# Shaping a nanobody against an acyl-CoA thioesterase

A phenylalanine sits in a loop of our target, an acyl-CoA thioesterase from Bacillales. Nearby lie two prolines, a leucine on a strand and several charged residues. We will follow a nanobody through a series of mutants at this site. Every structure and binding outcome here comes from computation, and none from measurement.

The target sequence is: MAYSETTIEVRYAETDQMGVVYHANYLAWLEIGRKNFMDDLHLSYYEMEQEGYFMPVLDVSLHYVSPLRYGQNAVVRTWLKGYDGIRTIYGYEVRIEKTGHIALIGETKHACVRKDNFKPVAMRRVLKKWDNKYQELIKAGSEG

The starting nanobody is: EVQLVESGGGLVQAGGSLRLSCVASGITKPALFLAWYRQPPGNERDWVATIAYGRGYYADSVKGRFTVSRDNAKNTLYLQMNSLEPEDTATYYCWDLLRDIWGQGTLVTVSS

A model of the two together, with the target as the first chain:
């Protein structure tokens, strides 16, 4: 299964009074991982939006396993968990770089809409470049 | 299992109004994106309206005449249809985009 990894240095501003990364800040890291995953495929949100489409988040699921702290690095692993030509599901694993321990397991679900009126559209019909790449990834995963 | 059931269709004269309902059952989270589609006799389903992030979005053909809304306490999506025209005659379906679940449809007939 193809995946991207992104290393993030924990910033002091991202920690809370308990001395750990505040739970909401992980969402920003997942976004960075997702962007880098698309970059590795030569795809971008910027290009998608220039073509007239948004890819809103429909659902987020996070499971917090162990904390991350200032002075540590996080490794965000991102992959395509599911794709049916209409909906896209990304999977995430955040690990503490030095120890390899899992800090968080996550999933985000997305669909494509027209930028101007939020009409739902099938990515396979309107974003052929994305569809071709994601179909390849899902096919390779199911055969492997 | 999530199920969607539409109701409120019927026969109405041109210029009249109807309110359609779509009741969702079996959900553990409210759907973020819900949509109304319609299928005119002998034609494909056409997009009518979406409710997303608490806001309504509309096809040009219905803008200003139709209003989409929801009542999360009742797990119900509504479509208020005003100033109905014969070309609004169709079977109306609701769709949960995330779960890819359609209702069975409710027929609206607008007579001239």
């Amino acid at each position: 299964m193809a995946y991207s990894e992104t290393t993030i240095e924990v910033r002091y501003a991202e920690t809370d009074q308990m001395g750990v990364v505040y739970h909401a800040n992980y969402l920003a890291w997942l976004e960075i991982g997702r962007k880098n995953f698309m970059d590795d495929l030569h795809l971008s949100y910027y290009e998608m939006e220039q073509e007239g489409y948004f890819m809103p988040v429909l659902d987020v699921s996070l499971h917090y396993v162990s904390p991350l702290r200032y002075g540590q690095n996080a490794v965000v692993r991102t992959w395509l968990k599911g794709y049916d030509g209409i909906r896209t599901i990304y999977g995430y694993e955040v690990r503490i770089e030095k120890t390899g321990h899992i800090a968080l397991i996550g999933e985000t679900k997305h669909a494509c809409v027209r930028k101007d009126n939020f009409k739902p559209v099938a990515m396979r019909r309107v974003l052929k470049k994305w569809d071709n790449k994601y179909q390849e990834l899902i096919k390779a995963g199911s055969e492997g | 299992e999530v199920q969607l059931v539409e109701s409120g269709g019927g026969l109405v004269q041109a210029g009249g109004s109807l309110r359609l309902s779509c009741v969702a059952s079996g959900i553990t989270k409210p759907a973020l994106f819900l949509a109304w589609y319609r299928q005119p006799p002998g034609n494909e389903r056409d997009w009518v309206a979406t409710i997303a992030y608490g806001r309504g979005y509309y096809a040009d053909s219905v803008k200003g005449r139709f209003t989409v809304s929801r009542d999360n306490a009742k797990n119900t999506l509504y479509l208020q249809m005003n100033s109905l025209e014969p070309e609004d005659t169709a079977t109306y379906y609701c769709w949960d985009l995330l779960r890819d679940i359609w209702g069975q449809g409710t027929l609206v007939t607008v007579s001239s």

Residues are numbered sequentially along each chain, with no antibody numbering scheme. The phenylalanine is target F118, and the leucine is target L58. Every swap is in the nanobody, and each mutant is compared with the parent sequence, the best design up to that point.

## The three CDRs across the site

What happens when A52V, Y53G and L98N are made together? In CDR2, A52 rests against target F118, while Y53 touches target P56 and hydrogen-bonds to the backbone of target V57. In CDR3, L98 meets target L58, D59 and K109. The mutant ranks lower. Its placement on the target is uncertain, so no new contacts can be read and no single swap blamed.

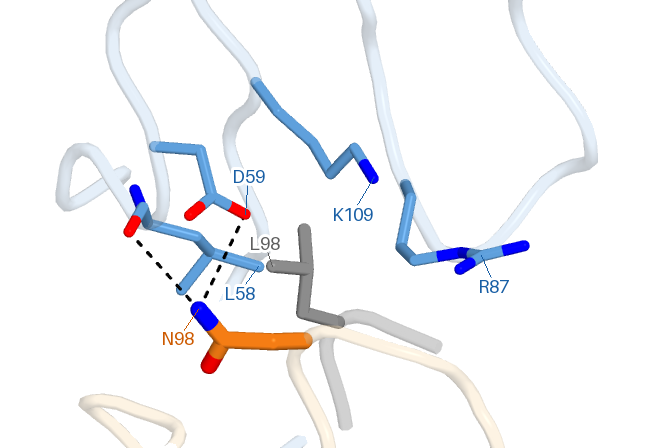
L98N is shown near target L58, D59, R87 and K109, with the old side chain gray, the new one orange and the target's residues blue. In every panel, a dashed line is a polar contact in that particular model; the discussion ignores those that don't recur across predictions.

How about one swap in each CDR: L32F, Y57M and L97T? Nanobody L32 touches target L58, Y57 lies against target N117 and F118, and L97 reaches target L58, A111 and P120. The predicted effect is strongly negative. Again no reliable bound structure emerges, and the three swaps cannot be separated.

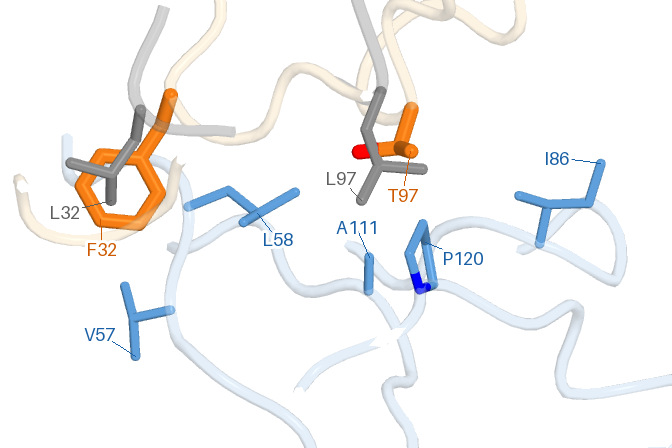
L97T and L32F are shown with target V57, L58, I86, A111 and P120.

What does F33L do alone? This CDR1 phenylalanine contacts target P56, L58 and F118. The swap is predicted to strengthen binding greatly, and it enters the parent sequence. Of those partners, L33 keeps only L58. Nanobody T50 gains a hydrogen bond to the backbone of target F118, while L97 loses target L58 and L98 loses target D59. Removing the ring may let CDR2 settle better against the target loop.

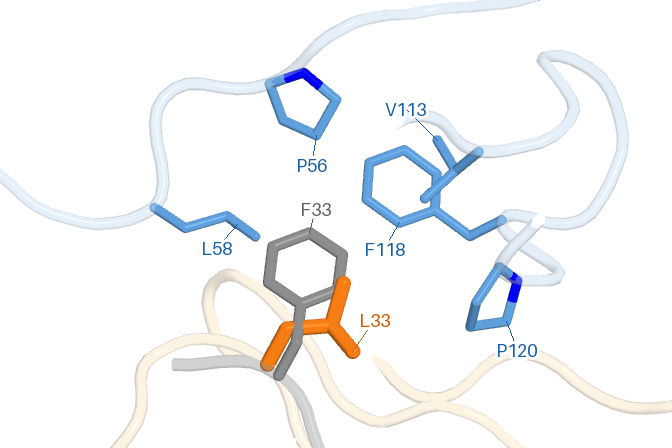
F33L is shown among target P56, L58, V113, F118 and P120.

Where does the combination of A52V, Y58N and L98T land? A52 touches target F118, nanobody Y58 in CDR2 only grazes target N117, and L98 lies against target L58 and K109. The mutant is predicted to be neutral, and the parent sequence stays. V52 still meets F118, and N58 has no lasting partner. T98 gives up leucine's contacts but hydrogen-bonds through its backbone to target R87, as L97 did before, while Y53 loses F118. Gains and losses may cancel.

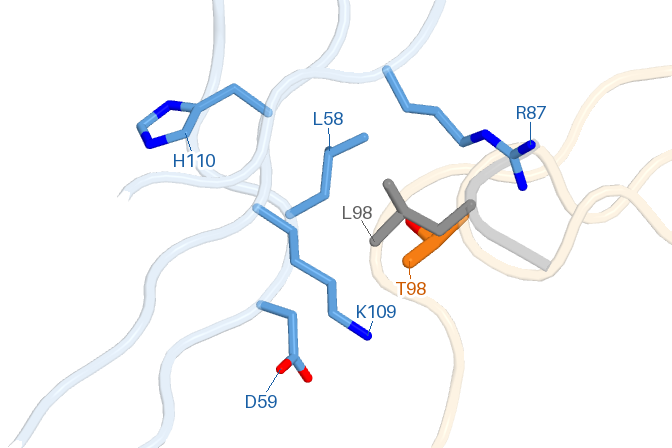
L98T is shown with target L58, D59, R87, K109 and H110.

## Side chains around target P56, L58 and A111

What comes of Y53I? In the parent sequence, this tyrosine touches target P56 and F118 and bonds to the backbone of target V57. The swap is predicted to be very damaging. I53 holds no consistent contact with the target, plausibly because it is shorter and has no hydroxyl to offer.

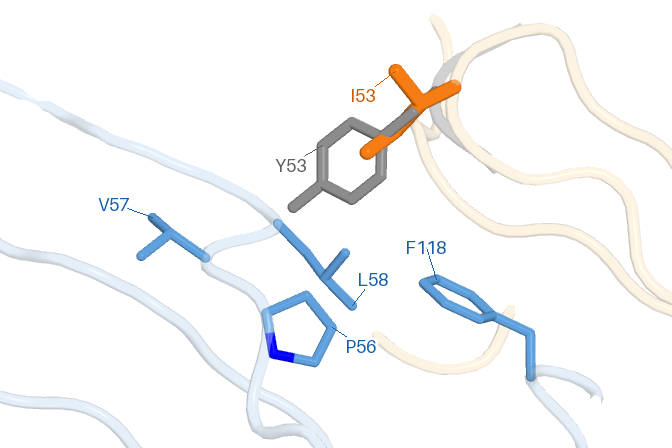
Y53I is shown beside target P56, V57, L58 and F118.

And L32D, in the CDR1 leucine that leans on target L58? This mutant ranks far lower. D32 remains against L58, but a carboxylate is probably a poor neighbor for a hydrocarbon side chain. CDR3 changes too: its backbone bonding to target R87 shifts from L97 to L98 and R99, and nanobody D100 loses its salt bridge to that arginine.

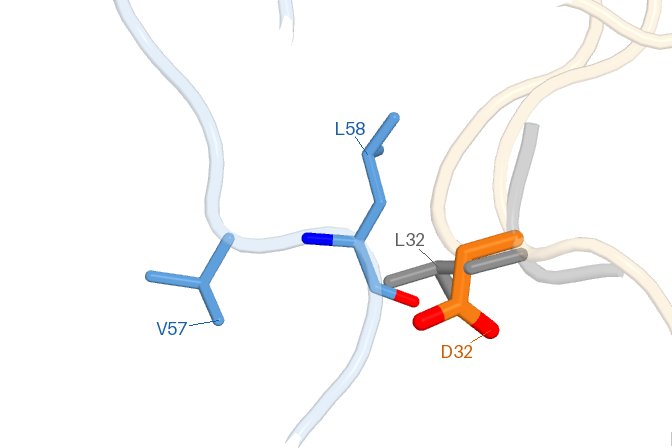
L32D is shown next to target V57 and L58.

How does L97K fare? The leucine sits against target A111 and P120, with its backbone bonded to target R87. The swap is predicted to weaken binding severely, and the complex can no longer be modelled with confidence. A likely cause is the positive charge, brought to a nonpolar patch close to an arginine.

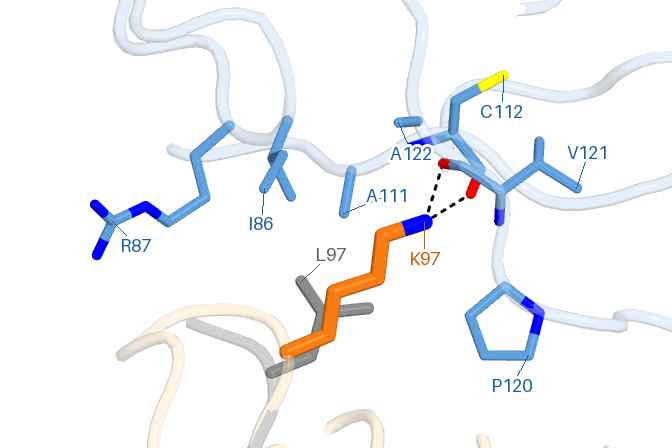
L97K is shown with target I86, R87, A111, P120 and their neighbors.

What if L33, which touches target L58, becomes its isomer through L33I? The predicted effect is strongly negative. I33 reaches target P56, L58 and F118, as the original phenylalanine did, and T50, L97 and L98 also pick up contacts. However, Y53 loses both P56 and its bond to the V57 backbone, and L97 loses its bond to target R87. Branching close to the backbone may push these neighbors out of position. Extra contacts need not mean a better fit.

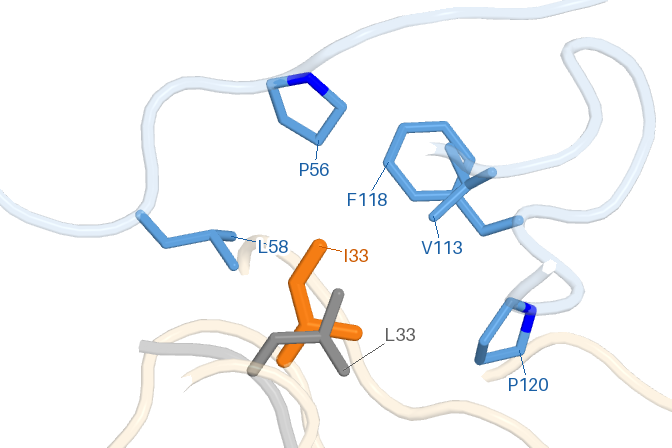
L33I is shown among target P56, L58, V113, F118 and P120.

What does the same exchange do in CDR3, as L97I, where leucine meets target A111, P120 and R87? It is predicted to be tolerated, with no real gain, so L97 stays. I97 keeps A111 and the backbone bond to R87, and trades P120 for target I86. This patch seems to accept either shape.

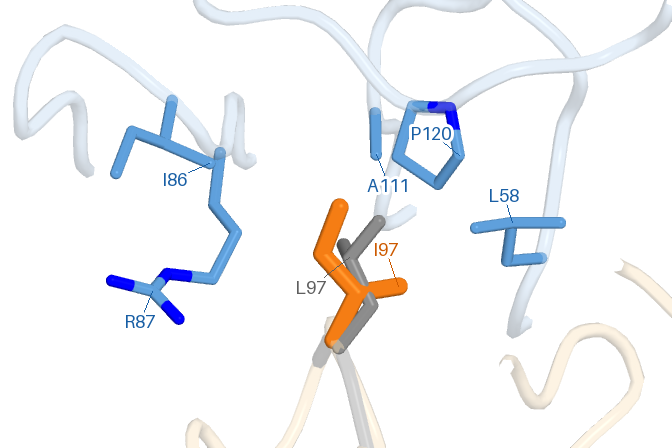
L97I is shown with target L58, I86, R87, A111 and P120.

## Around target D59 and R87

What follows from K29G, in the CDR1 lysine that forms a salt bridge with target D59? It is predicted to be highly deleterious. Glycine makes no lasting contact. The backbone bond to target R87 also passes from L97 to L98, and D100 loses its salt bridge and sits near the like-charged target D84. The lysine may help hold the whole nanobody in register.

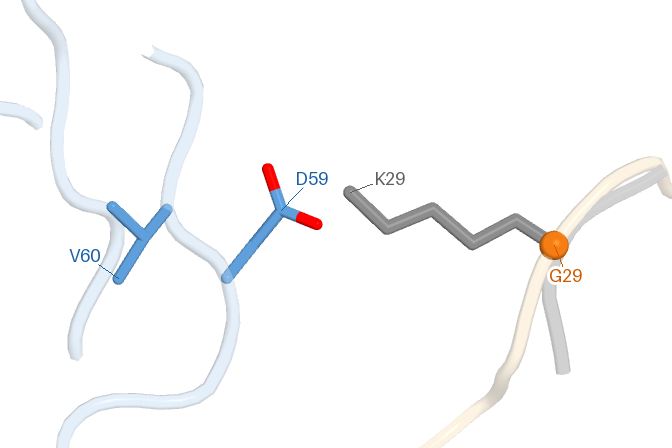
K29G is shown near target D59 and V60.

How do Y53F, Y58R and L97F behave together? Y53 touches target P56 and F118 and bonds to the V57 backbone, Y58 brushes target N117, and L97 meets target A111, P120 and R87. The mutant ranks much lower. F53 adds target L58 but lacks the hydrogen bond, R58 finds no steady partner, and F97 spreads across target I86, R87, A111 and P120. The missing hydroxyl or crowding in CDR3 could be responsible, but neither is isolated.

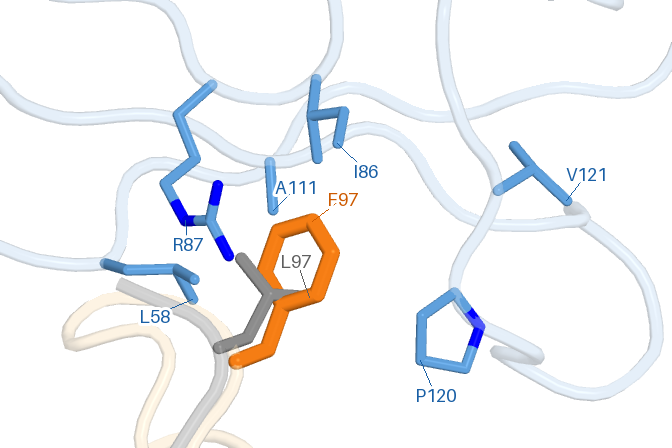
L97F is shown with target L58, I86, R87, A111, P120 and V121.

What about L98N by itself, replacing the leucine against target L58 and K109? It is predicted to weaken binding sharply. N98 keeps L58, loses K109 and takes over the backbone bond to target R87 from L97. D100 again loses its salt bridge and nears target D84, and Y53 loses its hydrogen bond. Since threonine appeared here in a neutral mutant, polarity alone is an unlikely explanation, and the wider disturbance may matter more.

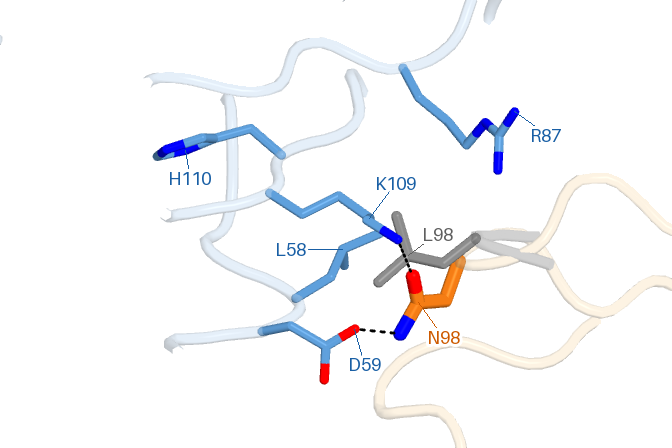
L98N is shown with target L58, D59, R87, K109 and H110.

## From target F118 to target L58

What is the effect of Y57R, in the CDR2 tyrosine lying against target N117 and F118? It is predicted to be very damaging. R57 touches the same residues, and L98 regains target D59, so the contacts do not explain the drop. One possibility is that a positive charge is unwelcome beside a loop carrying target K115 and K119.

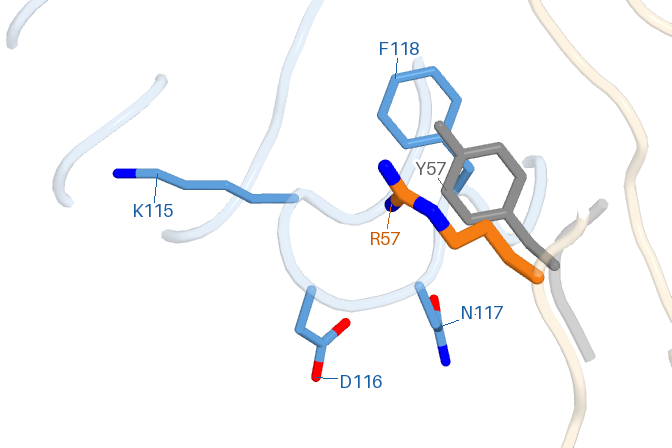
Y57R is shown beside target K115, D116, N117 and F118.

What does L32V do to the contact with target L58? The mutant ranks about level with the parent sequence and is not kept. Valine still reaches L58, suggesting that a smaller nonpolar side chain is enough.

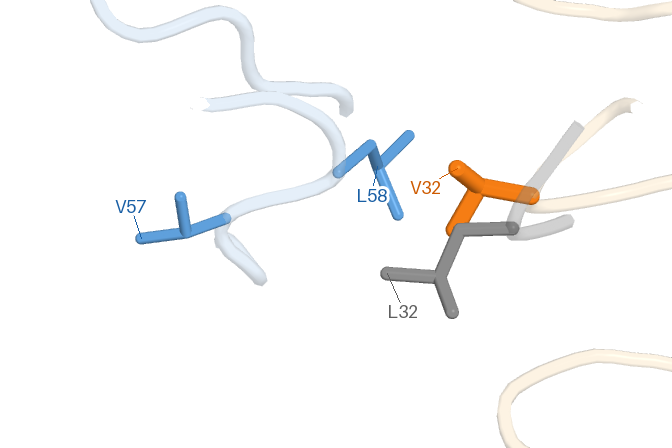
L32V is shown next to target V57 and L58.

And Y57G, which removes the side chain lying on target N117 and F118? It is predicted to be beneficial and joins the parent sequence. G57 only skims N117, but nanobody T50 and R55 now press against F118, while Y53 lets go of it. Clearing the bulk may allow other CDR2 residues to close around the ring.

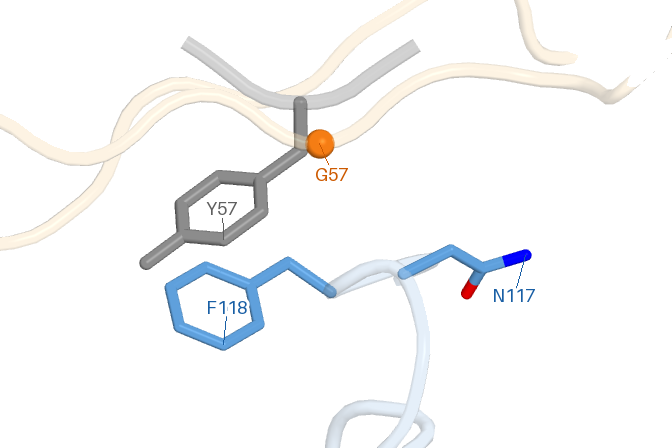
Y57G is shown with target N117 and F118.

What happens with G57R, L98G and D100P at once? G57 skims target N117, L98 meets target L58, R87 and K109, and D100 lies against R87 in a salt bridge. The predicted effect is strongly negative, and no dependable binding arrangement appears. Arginine at 57 has already fared poorly, and proline cannot form the salt bridge, but each swap's share is unknown.

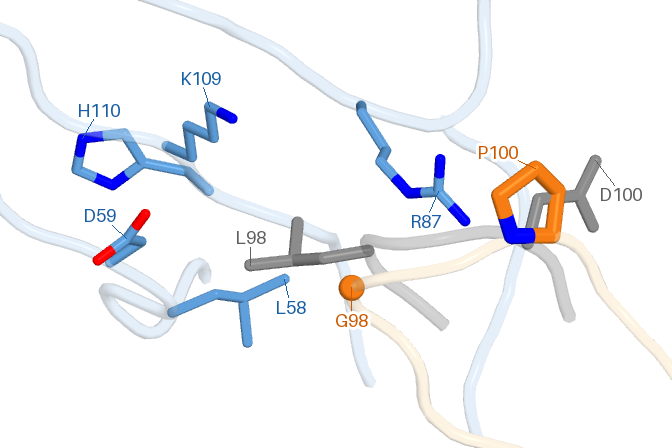
L98G and D100P are shown with target L58, D59, R87, K109 and H110.

Where do L32A, A52I and Y58I take us? L32 touches target L58, A52 touches target F118, and Y58 grazes target N117. The combination is predicted to be advantageous, and all three swaps carry forward. A32 and I58 keep the same partners, while I52 extends across target P56, L58 and F118. Better filling of that nonpolar patch is a plausible reason, though A52I is never tested alone.

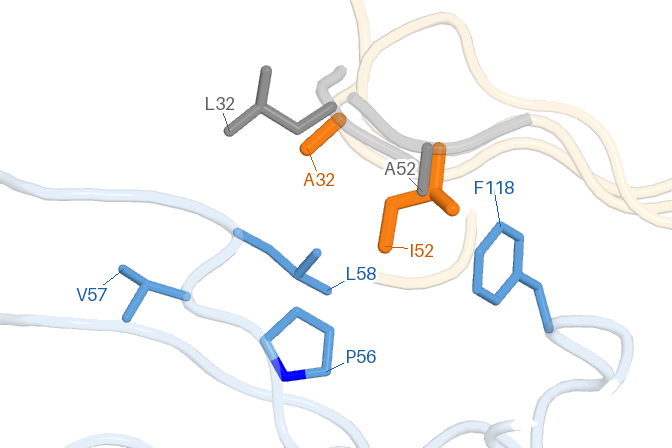
A52I and L32A are shown with target P56, V57, L58 and F118.

What do Y53G, R55K and I58Y make of this parent sequence? Y53 touches target P56 and bonds to the V57 backbone, R55 rests on target F118, and I58 brushes target N117. The predicted effect is neutral, and the swaps are not kept. K55 and Y58 retain those contacts, while G53 has none that persist. Perhaps I52, which also covers P56, makes the tyrosine less necessary than before.

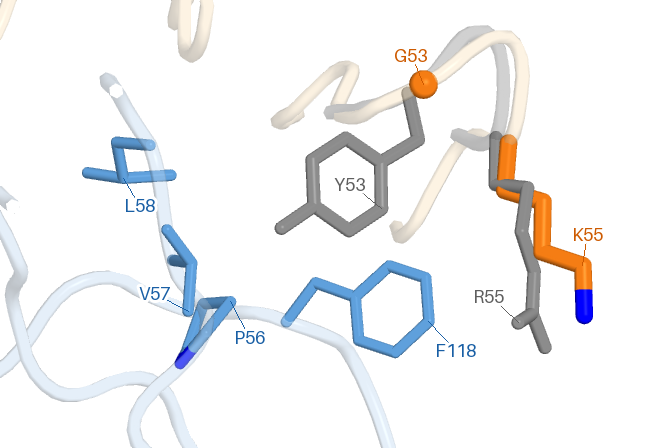
Y53G and R55K are shown with target P56, V57, L58 and F118.

## The whole interface

The best design carries L32A, F33L, A52I, Y57G and Y58I. It ranks far higher than the starting nanobody, and its interface is predicted with confidence.

Its sequence is: EVQLVESGGGLVQAGGSLRLSCVASGITKPAALLAWYRQPPGNERDWVATIIYGRGGIADSVKGRFTVSRDNAKNTLYLQMNSLEPEDTATYYCWDLLRDIWGQGTLVTVSS

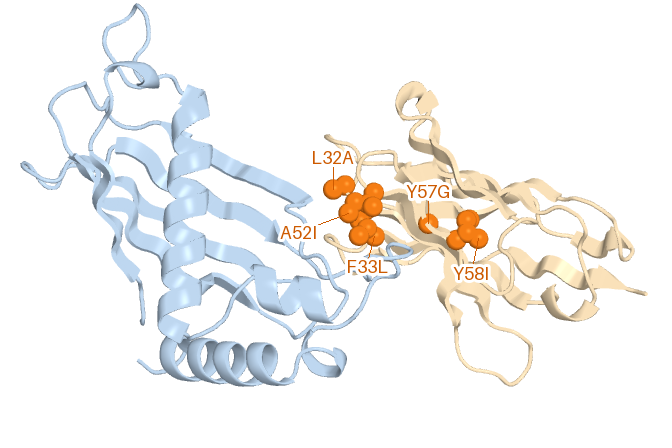
The final complex is shown with the target pale blue, the nanobody pale orange and the side chains that differ from the start as orange spheres.

The predictions favor well-fitted nonpolar side chains over target P56, L58 and F118: leucine specifically at nanobody position 33, a small or medium aliphatic residue at 32, and probably isoleucine at 52. They favor glycine at 57, with T50 and R55 against F118 and T50 bonded to its backbone. Y53 supplies a hydrogen bond to target V57, although one late mutant holds its rank without it.

Toward target A111 and P120, position 97 suits leucine or isoleucine, and L98 covers target L58 and K109. Framework W47 and CDR3 W95 also contact P120, but are never varied. The favored charge pairs are nanobody K29 with target D59 and nanobody D100 with target R87, whose salt bridge disappears in several low-ranking mutants.

The predictions argue against glycine at 29, aspartate at 32, phenylalanine or isoleucine at 33, isoleucine at 53, arginine at 57, lysine at 97 and asparagine at 98. At this site, they favor side chains that fit while leaving the surrounding hydrogen bonds and salt bridges in place.